Residue replacements in a nanobody against TrkA

The target was the bacterial Trk system potassium uptake protein TrkA, possibly a single domain of it: MRIVIVGCGRVGAKLAADFADEGHQVSVVDLRQTAFRRLPQGFRGQLVLGTGIDEDVLRNAGIQEADVFIAVTDNDNTNIMAAQIAQVIYQVPKVILRIYDPERAEIYRDLGLTVICPTRTVSEMIEEAVRNHVASGESR

The starting binder was a 115-residue nanobody: QVQLQESGGGLVQPGGSLRLSCAASGSISSFFILGWYRQPPGKQREWVATILKSGSTYYADSVKGRFAISRDNAKNTVYLQMNDLKPEDTAVYYCNAPSISSDSWGQGTQVTVSS

Here is the predicted structure of the unmutated complex.
Amino acid sequence: MRIVIVGCGRVGAKLAADFADEGHQVSVVDLRQTAFRRLPQGFRGQLVLGTGIDEDVLRNAGIQEADVFIAVTDNDNTNIMAAQIAQVIYQVPKVILRIYDPERAEIYRDLGLTVICPTRTVSEMIEEAVRNHVASGESR
Amino acid sequence: QVQLQESGGGLVQPGGSLRLSCAASGSISSFFILGWYRQPPGKQREWVATILKSGSTYYADSVKGRFAISRDNAKNTVYLQMNDLKPEDTAVYYCNAPSISSDSWGQGTQVTVSS
Repeated sequence: MRIVIVGCGRVGAKLAADFADEGHQVSVVDLRQTAFRRLPQGFRGQLVLGTGIDEDVLRNAGIQEADVFIAVTDNDNTNIMAAQIAQVIYQVPKVILRIYDPERAEIYRDLGLTVICPTRTVSEMIEEAVRNHVASGESR
Repeated sequence: QVQLQESGGGLVQPGGSLRLSCAASGSISSFFILGWYRQPPGKQREWVATILKSGSTYYADSVKGRFAISRDNAKNTVYLQMNDLKPEDTAVYYCNAPSISSDSWGQGTQVTVSS
């Protein structure tokens, strides 16, 4: 598959390395040249310096032929804008984005985007761990 | 945060025309993406049209050739001209203005196409 990843933070770099190791064609986009240092020495994907909301940057990253688009920057608004460009303009078949704000995550999930909301996921896991402790009668 | 208010919806016969307006509470000149979405009865919200800051326009296949999106930065307004309306175009229409610092949705305006 051809995969475009916007954001080369810890999550983006791990995804890029893992998918490249699986034999996918990976392009990684980040505003900061230094972000690419998170990628392993043998990384065989394409590095594209720029913003994920710039069409020229996205075209250089191969968005026109992309099977999957992933937006995992630290900015929910950037991720939303990049995902809308991928879905609406380039009609990428699979568009995945991270949104920290749970209310906004629900809105964009309803628009047919695959939204990962770490705030909801992590909070639910912690609540479950607390409730399991209480239910086990281990509190003293 | 910019507030958005849609207007111009109503009841229209098949083949008719409507012009929707989306008035912004502040400047839209710097917004990179402005769009119209719609939610048909009992269905999920779907994309209709997008206009970029550059002036480039994009449309869903179901409305190409019938709908036209435009923007008037001086009036802080986005328009959707809808021609040759069909019963399938019946929906609540929403405008959207995402930016780096905010993401705004309007309250919606009802469009009903029936004979």

The site on TrkA was mostly helical. It included nonpolar residues (Ile80, Met81, Ile85, Val88, Ile89, Ile107, Leu111) and polar or charged ones (Glu55, Asn77, Thr78, Gln84, Arg104, Tyr108, Asp110), with loops supplying Ile53 and Asn75. Numbering runs sequentially along each chain and follows no antibody scheme. All structures and binding effects were computed from modelled interfaces, and none was measured.

1. The first trial made the replacement F32D in the binder's CDR1. The starting design had no reliable pose, so Phe32 had no assignable contacts. In this binder, F32D reduced predicted binding. The variant could not be placed reliably either, leaving no contacts to explain the drop.

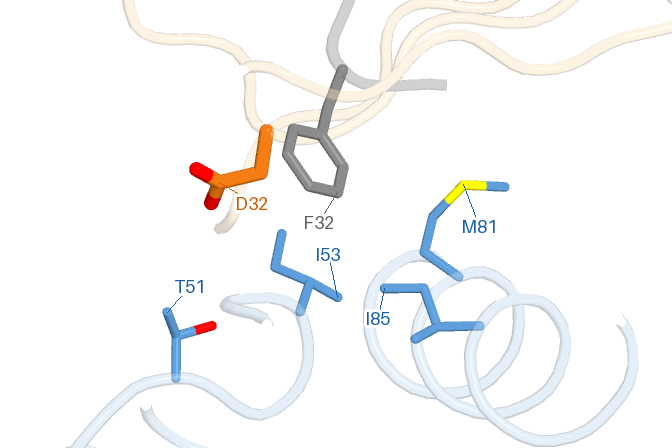
F32D is shown with the old side chain in gray, the new one in orange, and target Thr51, Ile53, Met81 and Ile85 in blue. These views use one predicted model apiece and draw its polar contacts as dashes; the text counts only contacts that most of the models share.

2. L52V shortened Leu52 in CDR2, whose partners were likewise unknown. Predicted binding held about steady versus the best design so far. The pose stayed uncertain, and Leu52 was retained.

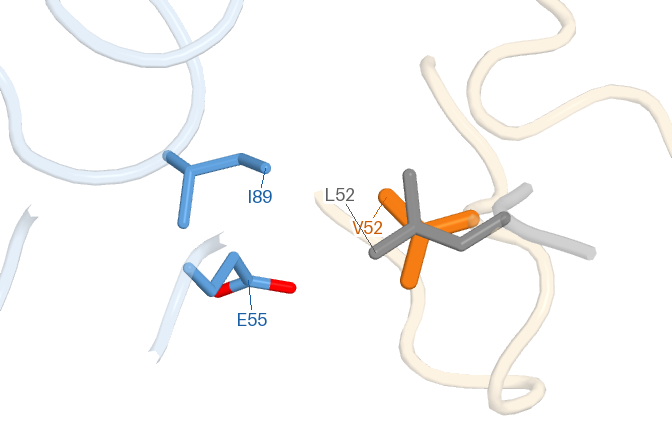
L52V is shown with target Glu55 and Ile89.

3. Consider S99I, at a CDR3 serine with no established contacts. It worsened modelled binding. Without a trustworthy pose for either version, the cause was unclear, and the starting design stayed.

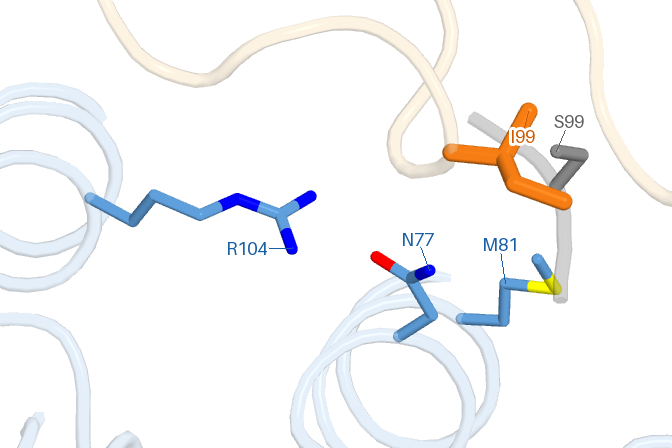
S99I is shown with target Asn77, Met81 and Arg104.

4. P98I and I100S changed two CDR3 residues, neither with known partners. The pair yielded a binder predicted to grip the target far more firmly, and both were carried forward. A defined pose emerged, with Ile98 against target Asn77, Ile80 and Met81, and Ser100 making backbone hydrogen bonds to target Asn75 and Asn77. Removing proline may have freed the loop while the new isoleucine supplied nonpolar contact, but neither replacement was tested alone.

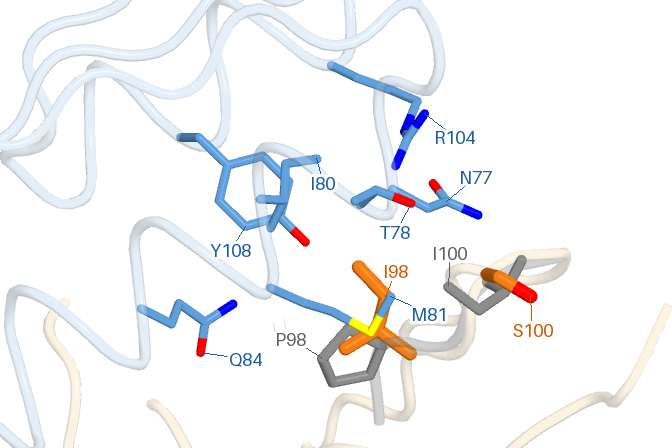
P98I and I100S are shown with target residues including Asn77, Ile80 and Met81.

5. F32D was tried again, now with Phe32 resting against target Ile53, Met81 and Ile85. The outcome was a predicted gain in binding, and Asp32 was kept. It still touched Ile53 and Met81, while binder Ile33 picked up target Ile85 and binder Trp105 gained a hydrogen bond to target Tyr108. Binder Gln44 and Tyr58 lost their respective contacts with target Asp110 and Val88. The smaller side chain perhaps let the interface settle differently. Since the same replacement hurt in trial 1, its benefit apparently depended on the new CDR3.

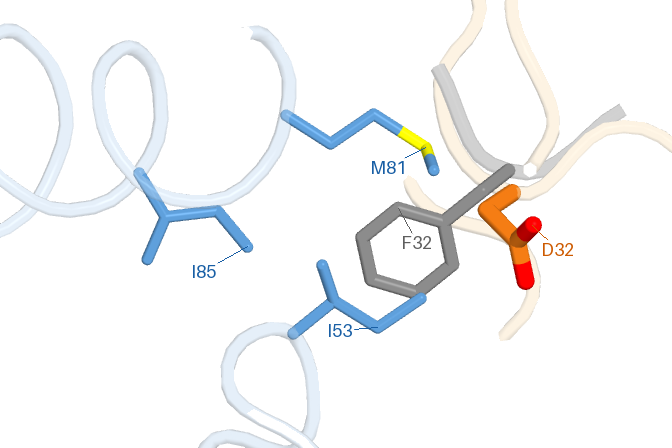
F32D is shown with target Ile53, Met81 and Ile85.

6. D32E and L52V came together. Asp32 had touched target Ile53 and Met81, and Leu52 had touched target Glu55 and Ile89. Predicted binding deteriorated sharply versus the best design so far, no dependable pose remained, and both were dropped. A longer acid may have fitted poorly beside nonpolar residues, or valine may have fallen short of its partners. The neutral result for L52V in trial 2 did not clear it, because that design had no defined interface to disturb.

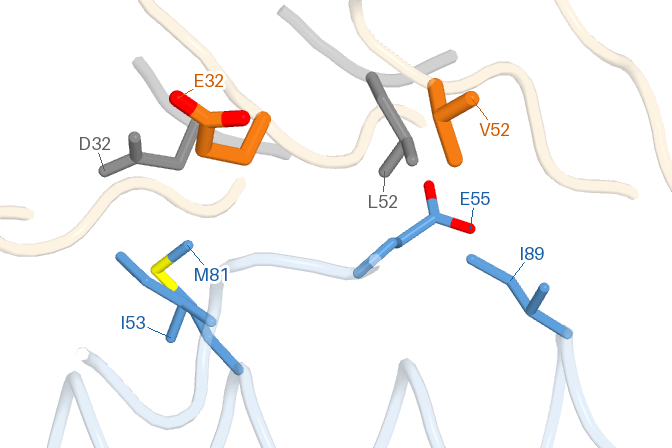
D32E and L52V are shown with target Ile53, Glu55, Met81 and Ile89.

7. Consider D103E in CDR3, where Asp103 lay against target Arg104, formed a salt bridge with it and hydrogen-bonded to target Tyr108. The replacement improved modelled binding and was kept. Glu103 preserved the salt bridge and hydrogen bond, but its packing shifted from Arg104 to Tyr108. Its extra methylene plausibly gave the reach to lie against the ring while holding both polar partners. Elsewhere, binder Gln44 regained target Asp110, while the hydrogen bonds from binder Ser100 to target Asn77 and binder Trp105 to target Tyr108 disappeared.

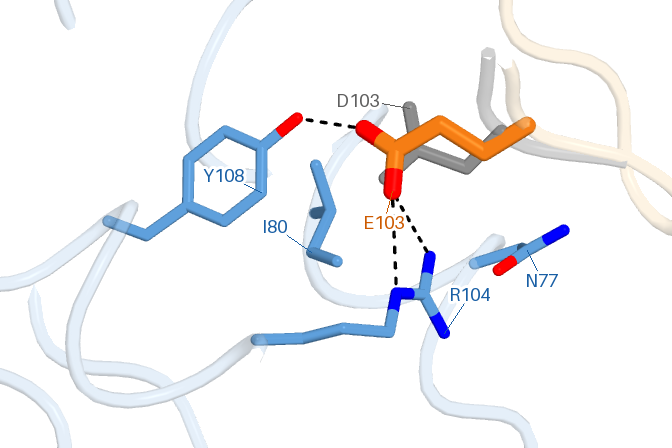
D103E is shown with target Asn77, Ile80, Arg104 and Tyr108.

8. S101N replaced a CDR3 serine that only grazed target Asn77. It yielded a binder expected to hold the target about as firmly, and was not adopted. Asn101 made the same marginal contact, so its amide apparently found no useful partner.

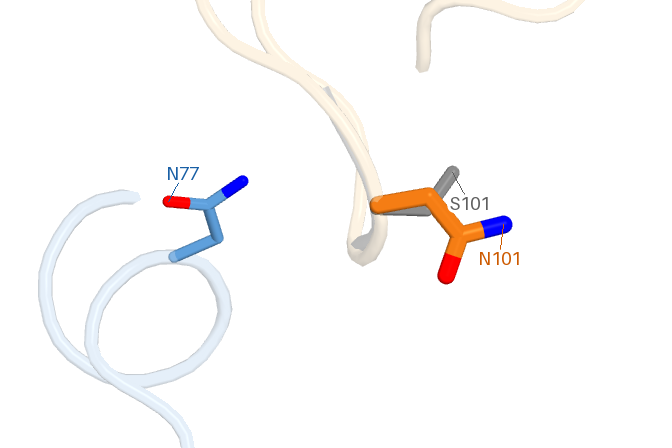
S101N is shown with target Asn77.

9. S101H put an imidazole ring in place of that serine, at the fringe of target Asn77. The outcome was no real change in predicted binding, and serine stayed. His101 also just brushed Asn77, suggesting room for a ring but little for it to do.

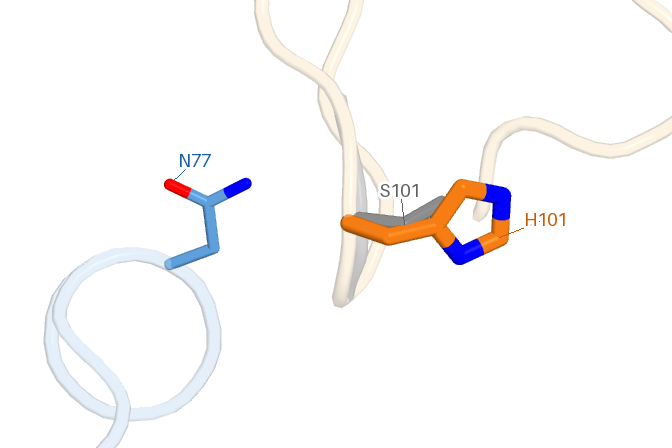
S101H is shown with target Asn77.

10. S102R changed the neighbouring serine, which also had scant contact with target Asn77. In this binder, it did not appreciably alter computed binding and was left out. Arg102 gained a backbone hydrogen bond to Asn77 but no salt bridge, so an added contact did not guarantee a better design.

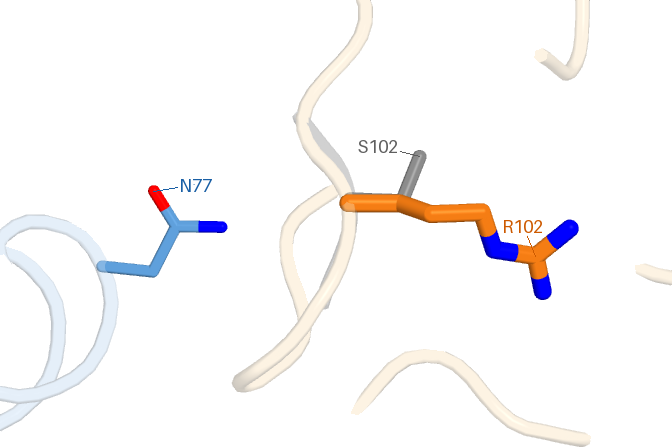
S102R is shown with target Asn77.

11. I33L altered Ile33 in CDR1, which sat against target Met81 and Ile85. Predicted binding held roughly steady, and isoleucine remained. Leu33 reached the same residues, suggesting that this nonpolar patch accepted either branching pattern.

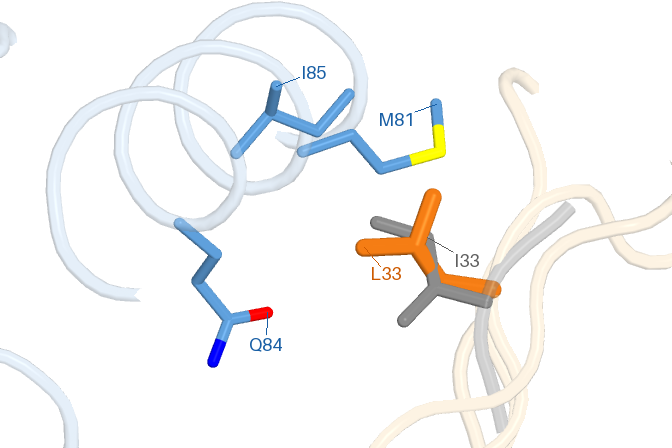
I33L is shown with target Met81, Gln84 and Ile85.

12. Consider Y58L in CDR2, where Tyr58 leaned on target Ile89. It greatly worsened modelled binding and was discarded. Leu58 touched both Val88 and Ile89 on the target, while binder Asp32 lost target Ile53. The broad aromatic ring may have helped set the binder's orientation, though the contacts did not fully explain so large a loss.

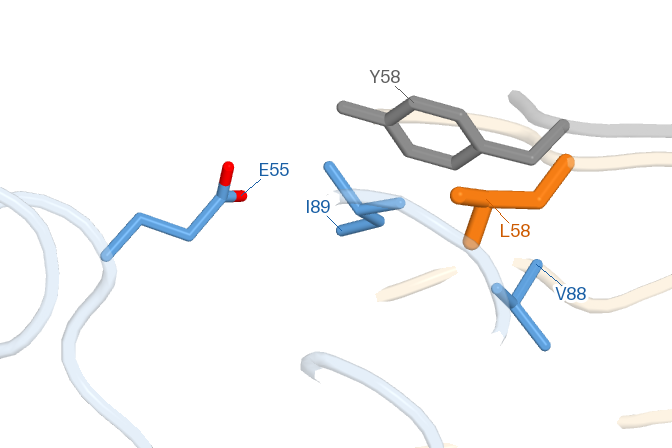
Y58L is shown with target Glu55, Val88 and Ile89.

13. S101Y placed a large aromatic side chain where Ser101 skimmed target Asn77. The resulting binder was predicted to grip about as firmly as the best design so far, which stayed unchanged. Tyr101 hardly engaged Asn77, probably because its side chain pointed toward solvent.

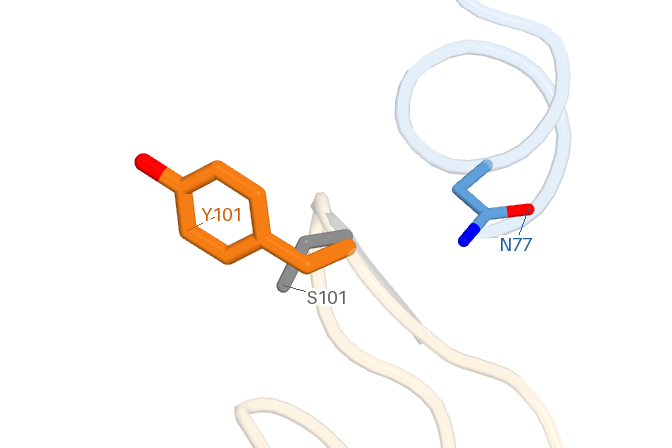
S101Y is shown with target Asn77.

14. S101R introduced a positive charge at the same serine, still in glancing contact with target Asn77. The outcome was essentially unchanged predicted binding, and it was not kept. Arg101 met Asn77 just as lightly, consistent with an exposed position indifferent to the sizes and charges tried.

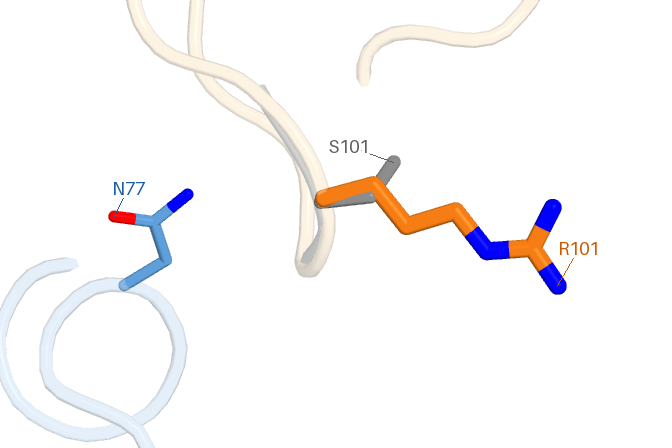
S101R is shown with target Asn77.

15. S100A removed the hydroxyl from Ser100, which had a backbone hydrogen bond to target Asn75. In this binder, the replacement left computed binding about the same, and serine was retained. Ala100 made the same bond, so the hydroxyl seemed dispensable.

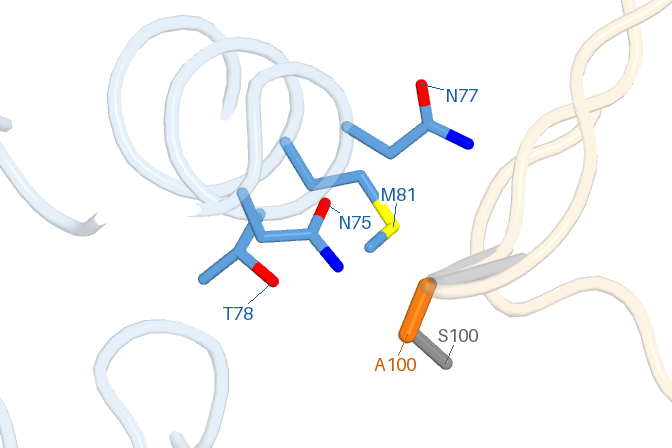
S100A is shown with target Asn75, Asn77, Thr78 and Met81.

16. E103T replaced the glutamate that formed a salt bridge with target Arg104 and both hydrogen-bonded to and lay against target Tyr108. Predicted binding deteriorated severely versus the best design so far, so Glu103 stayed. The variant had no reliable pose. Short, uncharged threonine presumably could not supply the charge pairing that both aspartate and glutamate had provided.

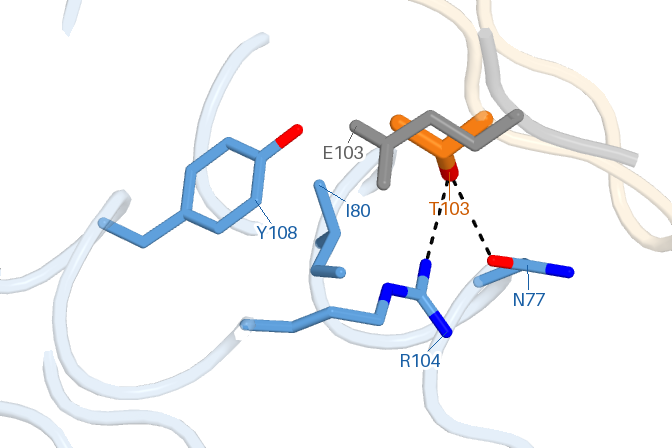
E103T is shown with target Asn77, Ile80, Arg104 and Tyr108.

17. Consider S99L, where Ser99 made a backbone hydrogen bond to target Asn77. It made modelled binding much worse, left no convincing pose and was rejected. Together with S99I in trial 3, this suggested that bulky nonpolar side chains here either crowded the interface or distorted CDR3.

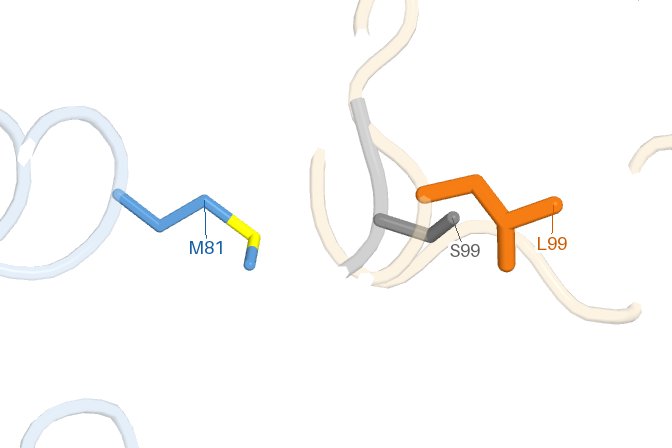
S99L is shown laid onto the earlier design's pose, with target Met81.

The best design overall came from trial 7, carried F32D, P98I, I100S and D103E, and had a confidently modelled interface with far better predicted binding than the start: QVQLQESGGGLVQPGGSLRLSCAASGSISSFDILGWYRQPPGKQREWVATILKSGSTYYADSVKGRFAISRDNAKNTVYLQMNDLKPEDTAVYYCNAISSSSESWGQGTQVTVSS

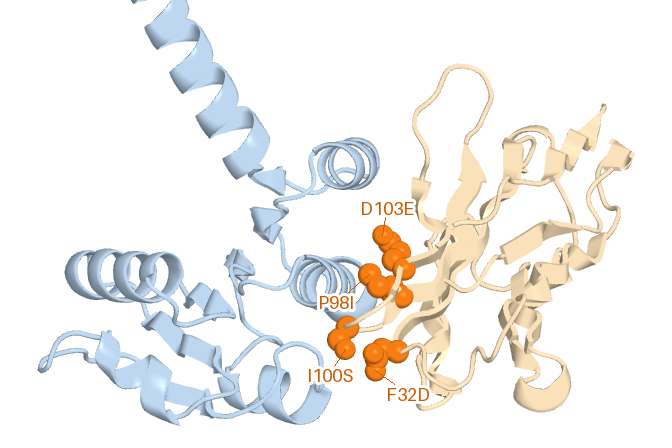
The whole final complex is shown with the target in pale blue, the binder in pale orange and the side chains that differ from the start as orange spheres.

For this target, the predictions favored a CDR3 with nonpolar Ile98 against target Asn77, Ile80 and Met81, followed by small residues at binder positions 99 and 100 making backbone hydrogen bonds to target Asn77 and Asn75. Serine suited 99, and either serine or alanine suited 100. Binder position 103 did best with an acid, preferably glutamate, facing target Arg104 and Tyr108. With Ile98 and Ser100 in place, CDR1 fared better with aspartate than phenylalanine at 32 and accepted isoleucine or leucine at 33. In CDR2, Leu52 and aromatic Tyr58 covered target Ile89.

The binder's framework also contributed contacts, although it was never varied. Tyr37 hydrogen-bonded to target Gln84, Gln44 met target Asp110, Trp47 covered target Val88, and Trp105 lay against target Ile107 and Tyr108. Binder Tyr37, Arg45 and Trp105 all touched target Leu111.

The predictions argued against bulky nonpolar residues at binder position 99, losing the acid at 103, leucine at 58, and combining D32E with L52V. Positions 101 and 102 tolerated every replacement tried, but none brought a predicted gain.